# Reading a minibinder interface, substitution by substitution

The starting design is a helical minibinder of 67 residues, modelled against a patch of helix, strand and loop on 2-amino-4-hydroxy-6-hydroxymethyldihydropteridine diphosphokinase from Bacilli. Every structure and change in binding here is computed, not measured.

Target sequence: MTVRAFIGLGANIGDPVTQLEEALELLDKHADIDVVRVSSFYQTAPVGVLDQPDFTNACCEISTSLQPLDLLSFLQEVEQELGRIREKRWGPRTLDLDILLFGEENIKLESLIVPHPRMHERAFVIVPLAEIAPDIVVRDGKTAAEWKETLPDAGDITKRSPQDDIENE

Starting design: EFSPEERARRKRVFRRGAEVFRSIGSRRSAIATFEREFTLAEVEILHEREPGLELFAELVRRLRARQ

Co-folded model of the target and the binder:
Amino acid sequence: MTVRAFIGLGANIGDPVTQLEEALELLDKHADIDVVRVSSFYQTAPVGVLDQPDFTNACCEISTSLQPLDLLSFLQEVEQELGRIREKRWGPRTLDLDILLFGEENIKLESLIVPHPRMHERAFVIVPLAEIAPDIVVRDGKTAAEWKETLPDAGDITKRSPQDDIENE
Amino acid sequence: EFSPEERARRKRVFRRGAEVFRSIGSRRSAIATFEREFTLAEVEILHEREPGLELFAELVRRLRARQ
């Protein structure tokens, strides 16, 4: 039995567009995961001036037969495989993969909380999610599209696509 | 839901599409390559998965106009 799930993706150092593309390819290669839909890639405008890293964020919809903790374990493997910039281990993390929604399940474990507890407050999550699944219920009976309308910083997020980095000629 | 055969076909289309972007340095060359090497049905599969990507929307329009 497959379940509809949503994954938040973020990368912030090096070549984040390529990292997100590689993460999506690894997800789709898994025998028990189909990547069904992928949002545009978004760049977050700087907030908190000097302390915020540049992020590229996306959301994808997957169909999976993995149980939630097995999916989490696999996402962590992808993060470890792709998230290292150099041989240094104590630098900033370059790739984050989060389970946002897993079917209609409510999961409250020490290692995993789904729906993700603050996703509805985060434009860098809600904007990509609303692009690919505007009608998905996120919290309090409200859809991703409805949460997007209430977020004050949704306008600070601009689309960035790997294909838009191709030089025009 | 897709049959196992259709799932495999779609995954091959996704991989072939990704290879074009890895090998091509310009938008014009990417459009030409997709028009030459992919069918309308295959580009529709790419567009369905990445609906916000303007390149695939343009390709769908171009290929439909030729039919």

The binder's first helix faces acidic residues: R7 and K11 form salt bridges with target D34, and R22 with target E25. In helix 3, binder R49 pairs with target D28 and lies along the strand from V35 to V38. Binder F21, R27, R28 and L53 meet the target's C-terminal tail. Each variant alters the binder and is compared with the current lead, the best design so far.

## 1. R27→K and R28→P

Q: How do R27→K and R28→P look for binding?

A: Poor; predicted binding deteriorates. In helix 2, R27 makes a backbone hydrogen bond with target E167, and R28 bonds to the backbone of target E169. The variant cannot be placed reliably. Proline may disturb the local backbone, but its effect is not isolated. The starting design stays.

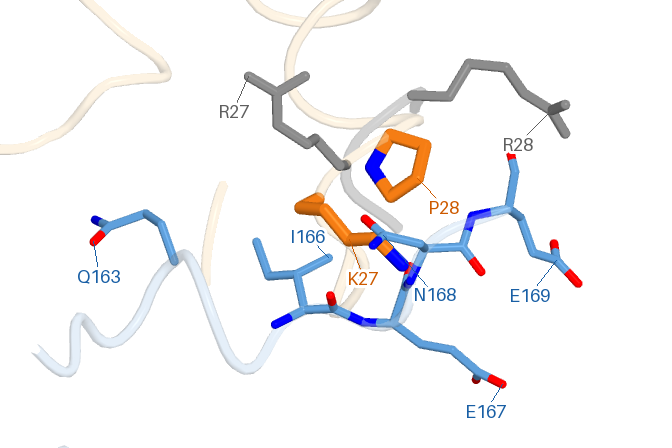
R27→K and R28→P laid onto the earlier pose near target E167 and E169, with old side chains gray, new ones orange and target residues blue. Throughout, dashed lines are the polar contacts of just the one model drawn; the discussion ignores those that don't recur across predictions.

## 2. A18→M and F21→V

Q: Is A18→M with F21→V an upgrade over the current lead?

A: Yes, it's a predicted upgrade. In helix 1, F21 rests against target Q163 and I166; the smaller valine keeps Q163 and hydrogen-bonds to it through its own backbone. A18 grazes target E25, while M18 finds no steady partner. Binder R49 trades contact with target R37 for a bond to the V35 backbone, and binder E50 meets target V38. The binder may be settling differently. Both substitutions carry forward.

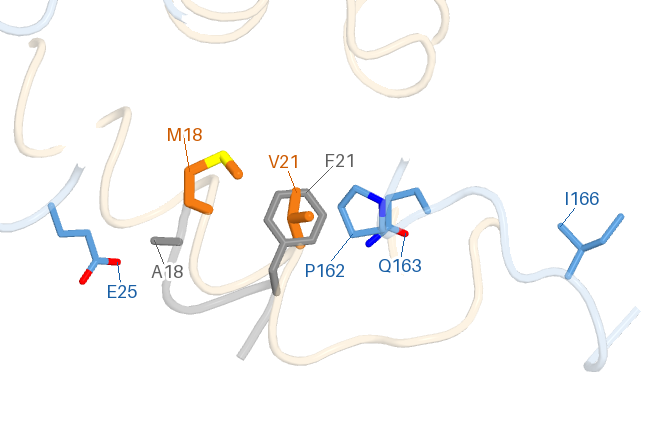
F21→V and A18→M with target E25, Q163 and I166.

## 3. R49→Q

Q: What's the likely effect of R49→Q?

A: Likely a large loss in binding. R49 forms a salt bridge with target D28 and bonds to the backbone of target V35 and V38. With glutamine, no dependable pose emerges, suggesting that this acidic neighbourhood favors a long, positive side chain. The current lead stands.

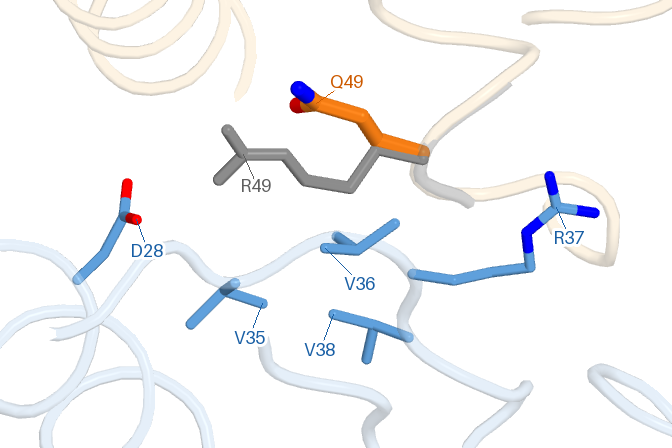
R49→Q laid onto the earlier pose beside target D28 and V35 to V38.

## 4. E48→Q and G52→N

Q: Can you tell me whether E48→Q with G52→N improves or worsens binding?

A: The pair worsens it in the prediction. Binder position 48 only brushes the target strand either way. Loop residue G52 skims target S40 and E131, whereas asparagine rests against E131 and hydrogen-bonds to it. Binder R7 also gains a bond to the backbone of target A31. These added contacts don't explain the loss, and neither substitution is kept.

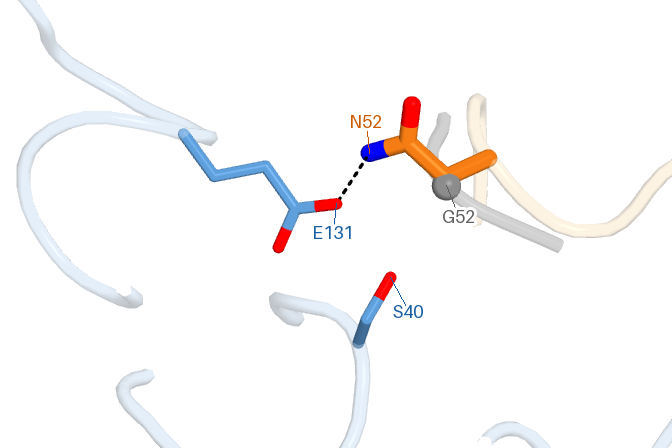
G52→N with target S40 and E131.

## 5. R22→H and R28→H

Q: How do R22→H and R28→H look for binding?

A: Poor; modelled binding weakens. R22's salt bridge with target E25 gives way to a histidine hydrogen bond with target E21. Binder position 28 has only glancing contact with the tail before and after. Histidine is shorter and mostly neutral, so lost charge attraction is a plausible cause. Both are dropped.

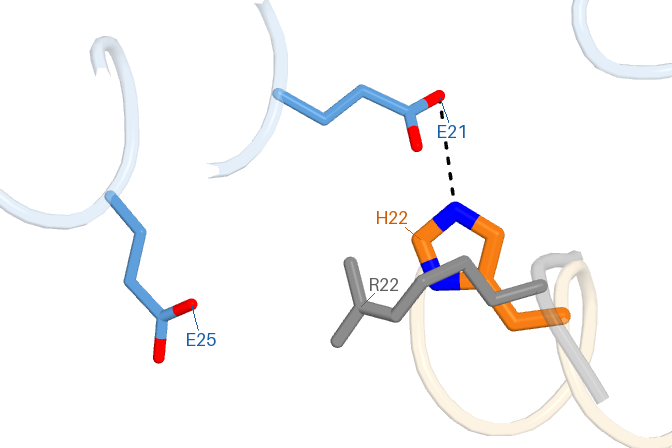
R22→H with target E21 and E25.

## 6. R7→L

Q: Is R7→L an upgrade over the current lead?

A: No, it's a steep predicted downgrade. R7 lies against target D34 and forms a salt bridge with it. Leucine offers a carboxylate neither charge nor side-chain hydrogen bonds, which probably explains why the variant finds no convincing placement. Arginine stays.

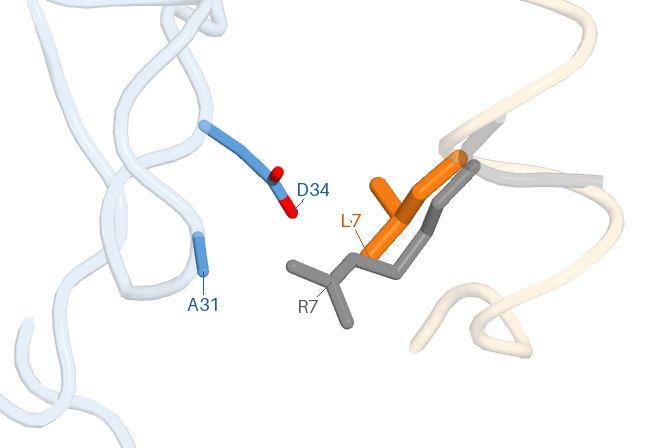
R7→L laid onto the earlier pose near target A31 and D34.

## 7. F56→Y

Q: What's the likely effect of F56→Y?

A: Likely a large gain in binding. Neither ring, in helix 4, makes steady contact with the target, so the added hydroxyl may act indirectly, perhaps by adjusting how the helices sit. Binder R7 and K11 gain bonds to the backbone of target A31 and H30 respectively, and binder M18 meets target E21. Binder R49 loses its bond to target V35, and binder E50 leaves target V38. This variant becomes the current lead.

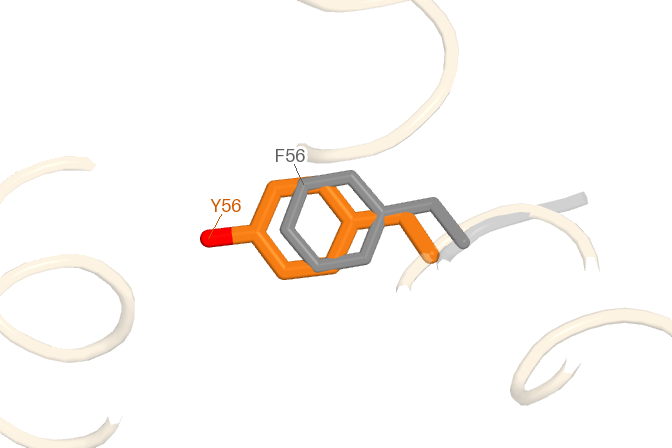
F56→Y, with no target residue close enough to draw.

## 8. G52→S

Q: Can you tell me whether G52→S improves or worsens binding?

A: It worsens computed binding. Serine turns a faint contact with target S40 into a hydrogen bond, and binder E50 regains target V38, so the contacts offer no explanation. Since the asparagine variant also falls behind, this loop may need a backbone shape that glycine adopts most easily. G52 remains.

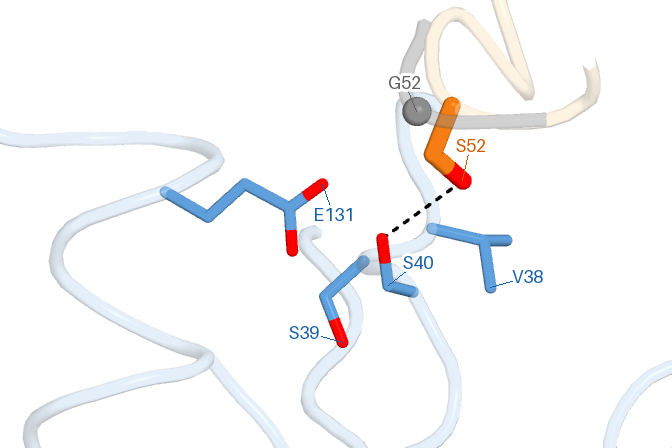
G52→S with target V38, S39, S40 and E131.

## 9. V21→E and L55→Y

Q: How do V21→E and L55→Y look for binding?

A: Very poor; predicted binding deteriorates sharply. In the current lead, V21 lightly touches target P162 and I166. Glutamate there brings a negative charge close to the target's own E21, so repulsion is a likely contributor. In helix 4, tyrosine loses L55's slight contact with target Q163 and may share the blame. Neither carries forward.

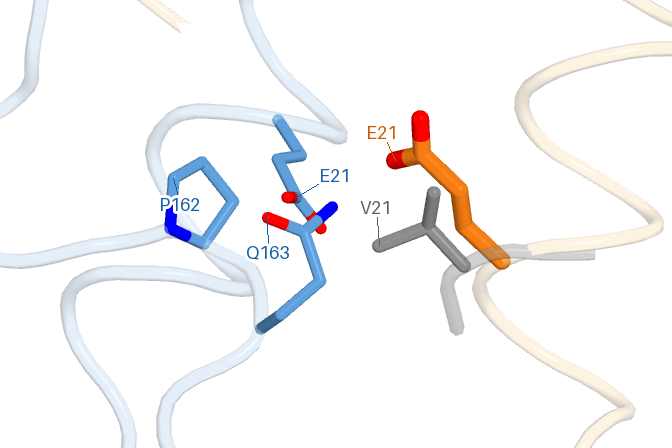
V21→E with target E21, P162 and Q163.

## 10. E1→Q, S26→K and R49→K

Q: Are E1→Q, S26→K and R49→K together an upgrade?

A: Yes, they're an upgrade in modelled binding. K49 gives up arginine's salt bridge with target D28 and its packing along the strand, but keeps the backbone pairing with target V38 and bonds to the V35 backbone. Binder F14 now settles against target D28 and V35, perhaps using room the slimmer lysine leaves, while binder M18 leaves target E21.

Binder position 1 has no steady contact and position 26 only skims the tail, though both changes make the binder more positive, which may suit this acidic surface. All three carry forward, with the credit unresolved.

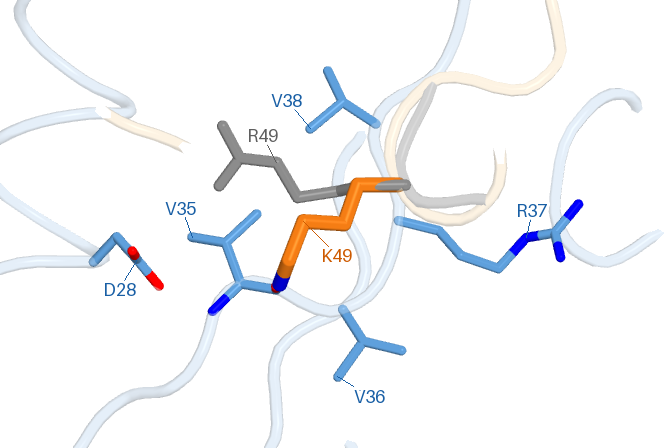
R49→K with target D28 and V35 to V38.

## 11. F14→H, K26→A and Q67→R

Q: What's the likely effect of F14→H, K26→A and Q67→R?

A: Likely a large loss in binding. F14 sits against target D28 and V35, whereas the smaller, more polar histidine merely brushes target D28 and V38. Binder R7 also loses its bond to target A31. Binder position 26 stays marginal and position 67 has no steady partner, making lost ring packing the main suspect, though unproven. The current lead holds.

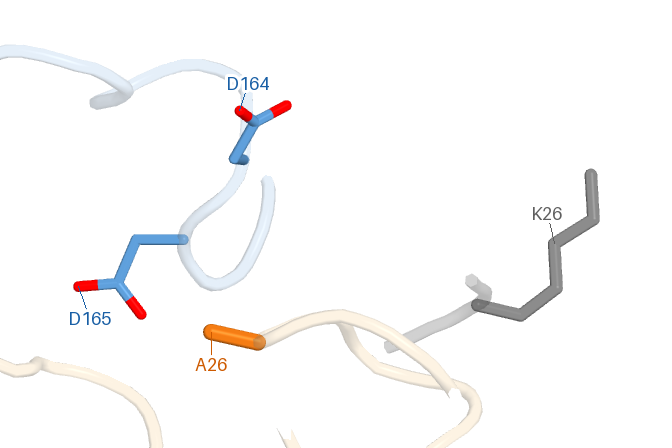
K26→A near target D164 and D165, with the old binder laid onto the new pose.

## 12. R7→N, M18→N and V21→Y

Q: Can you tell me whether R7→N, M18→N and V21→Y improve or worsen binding?

A: They greatly worsen predicted binding, leaving no trustworthy pose. In the current lead, R7 holds target D34 and the A31 backbone, M18 leans on target E25, and V21 grazes target E21 and Q163. Losing R7 could be enough, judging by R7→L, but the other changes may contribute. All are discarded.

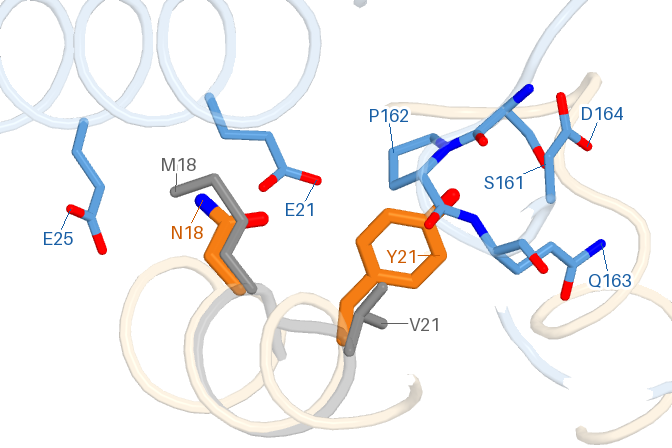
V21→Y and M18→N laid onto the earlier pose near target E21, E25 and Q163.

## 13. K26→S, T33→I and K49→R

Q: How do K26→S, T33→I and K49→R look for binding?

A: Poor; binding is expected to decline. R49 recovers its strand packing and salt bridge with target D28, and binder M18 and R22 gain contacts with target E21. Yet binder F14 loses target D28 and V35, hinting that arginine and the ring compete for that surface. Binder position 26 remains peripheral and position 33 has no steady contact, though either could matter. The current lead is unchanged.

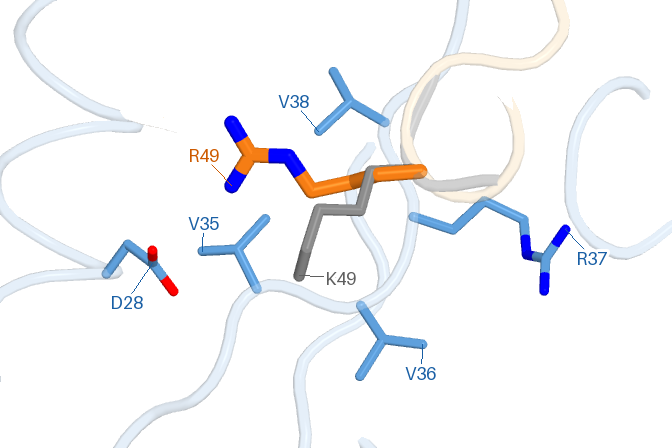
K49→R with target D28 and V35 to V38.

## 14. R22→V and E54→N

Q: Is R22→V with E54→N an upgrade over the current lead?

A: No, it's a major computed downgrade, with no reliable pose. Valine cannot replace R22's salt bridge with target E25, while E54, in helix 4, hardly reaches target Q163. The lost bridge seems the likelier cause, although R22 is never changed alone. Neither substitution is kept.

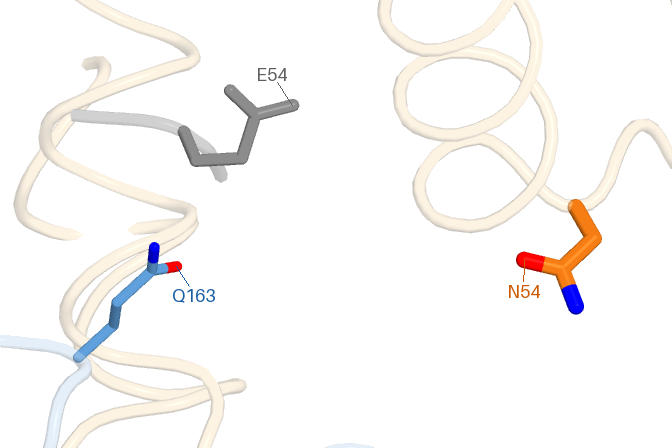
E54→N laid onto the earlier pose beside target Q163.

## 15. V21→L and K49→P

Q: What's the likely effect of V21→L and K49→P?

A: Likely a severe loss in binding, with the binder's placement uncertain. V21 only skims target E21 and Q163, but K49 bonds to the backbone of target V35 and V38. Proline lacks both the charge and a backbone amide hydrogen, and can distort a helix, so it is the more probable culprit. Both are dropped.

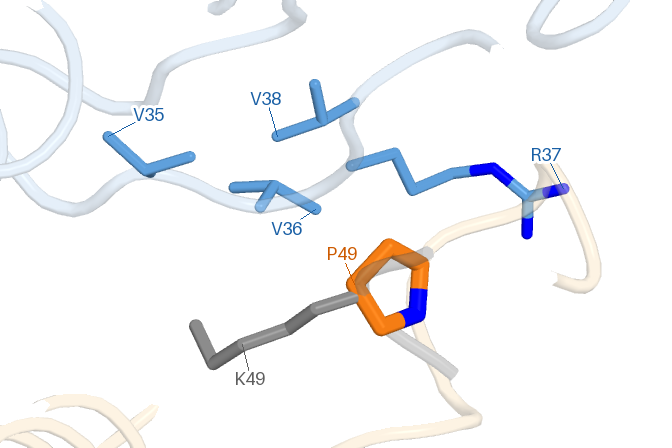
K49→P laid onto the earlier pose along target V35 to V38.

## 16. K11→R

Q: Can you tell me whether K11→R improves or worsens binding?

A: It worsens it greatly, by prediction. Arginine keeps the salt bridge with target D34 and the bonds to the backbone of target D28 and I33. However, the bond to target H30 disappears, as does binder R7's bond to target A31. Lysine's compact ammonium tip may fit this cluster of carbonyls better than a broad, flat guanidinium group. K11 stays.

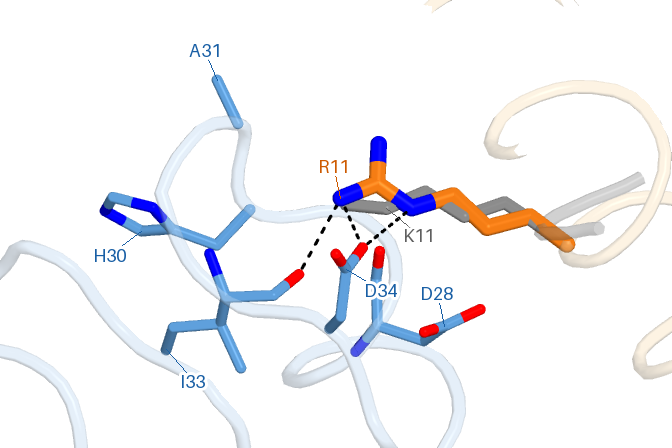
K11→R with target D28, H30, A31, I33 and D34.

## 17. G25→S

Q: How does G25→S look for binding?

A: Unremarkable, with predicted binding about unchanged. This loop glycine has no steady target contact, and serine only brushes target I166 and E167. Binder R22 adds a salt bridge with target E21 without evident benefit. The current lead is retained.

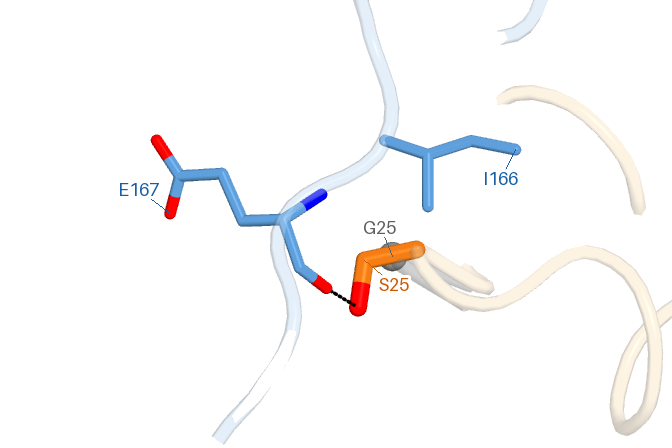
G25→S with target I166 and E167.

## The best design and what this target wants

Variant 10 ranks best overall, with a confidently modelled interface and far better predicted binding than the start. It carries E1→Q, A18→M, F21→V, S26→K, R49→K and F56→Y.

Final design: QFSPEERARRKRVFRRGMEVVRSIGKRRSAIATFEREFTLAEVEILHEKEPGLELYAELVRRLRARQ

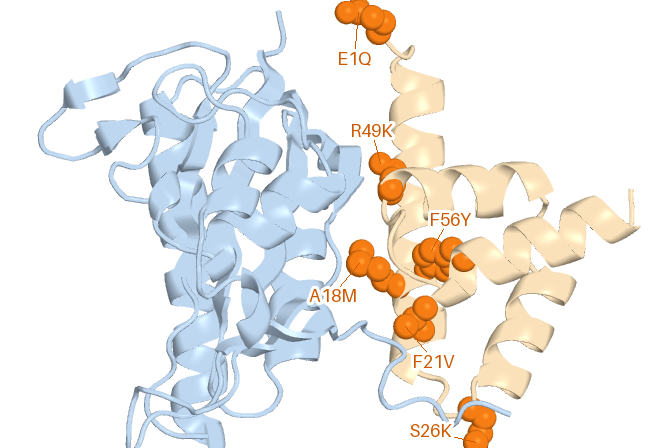
The final complex, with the target pale blue, the binder pale orange and side chains that differ from the start as orange spheres.

The predictions favor precisely placed positive side chains on binder helix 1: arginine at 7 for target D34, lysine specifically at 11 for D34 and the nearby backbone carbonyls, and probably arginine at 22 for target E25. At binder position 49 they favor a positive residue whose backbone pairs with target V38. Lysine there appears to leave room for binder F14 to cover target D28 and V35.

Elsewhere on the binder, they favor tyrosine at 56, glycine at 52, and methionine at 18 together with valine at 21. They argue against neutralizing the key positive residues and, less certainly because the substitutions come in groups, against an acid at 21, a polar ring at 14, or proline at 28 or 49. An extra hydrogen bond or salt bridge does not by itself promise better predicted binding.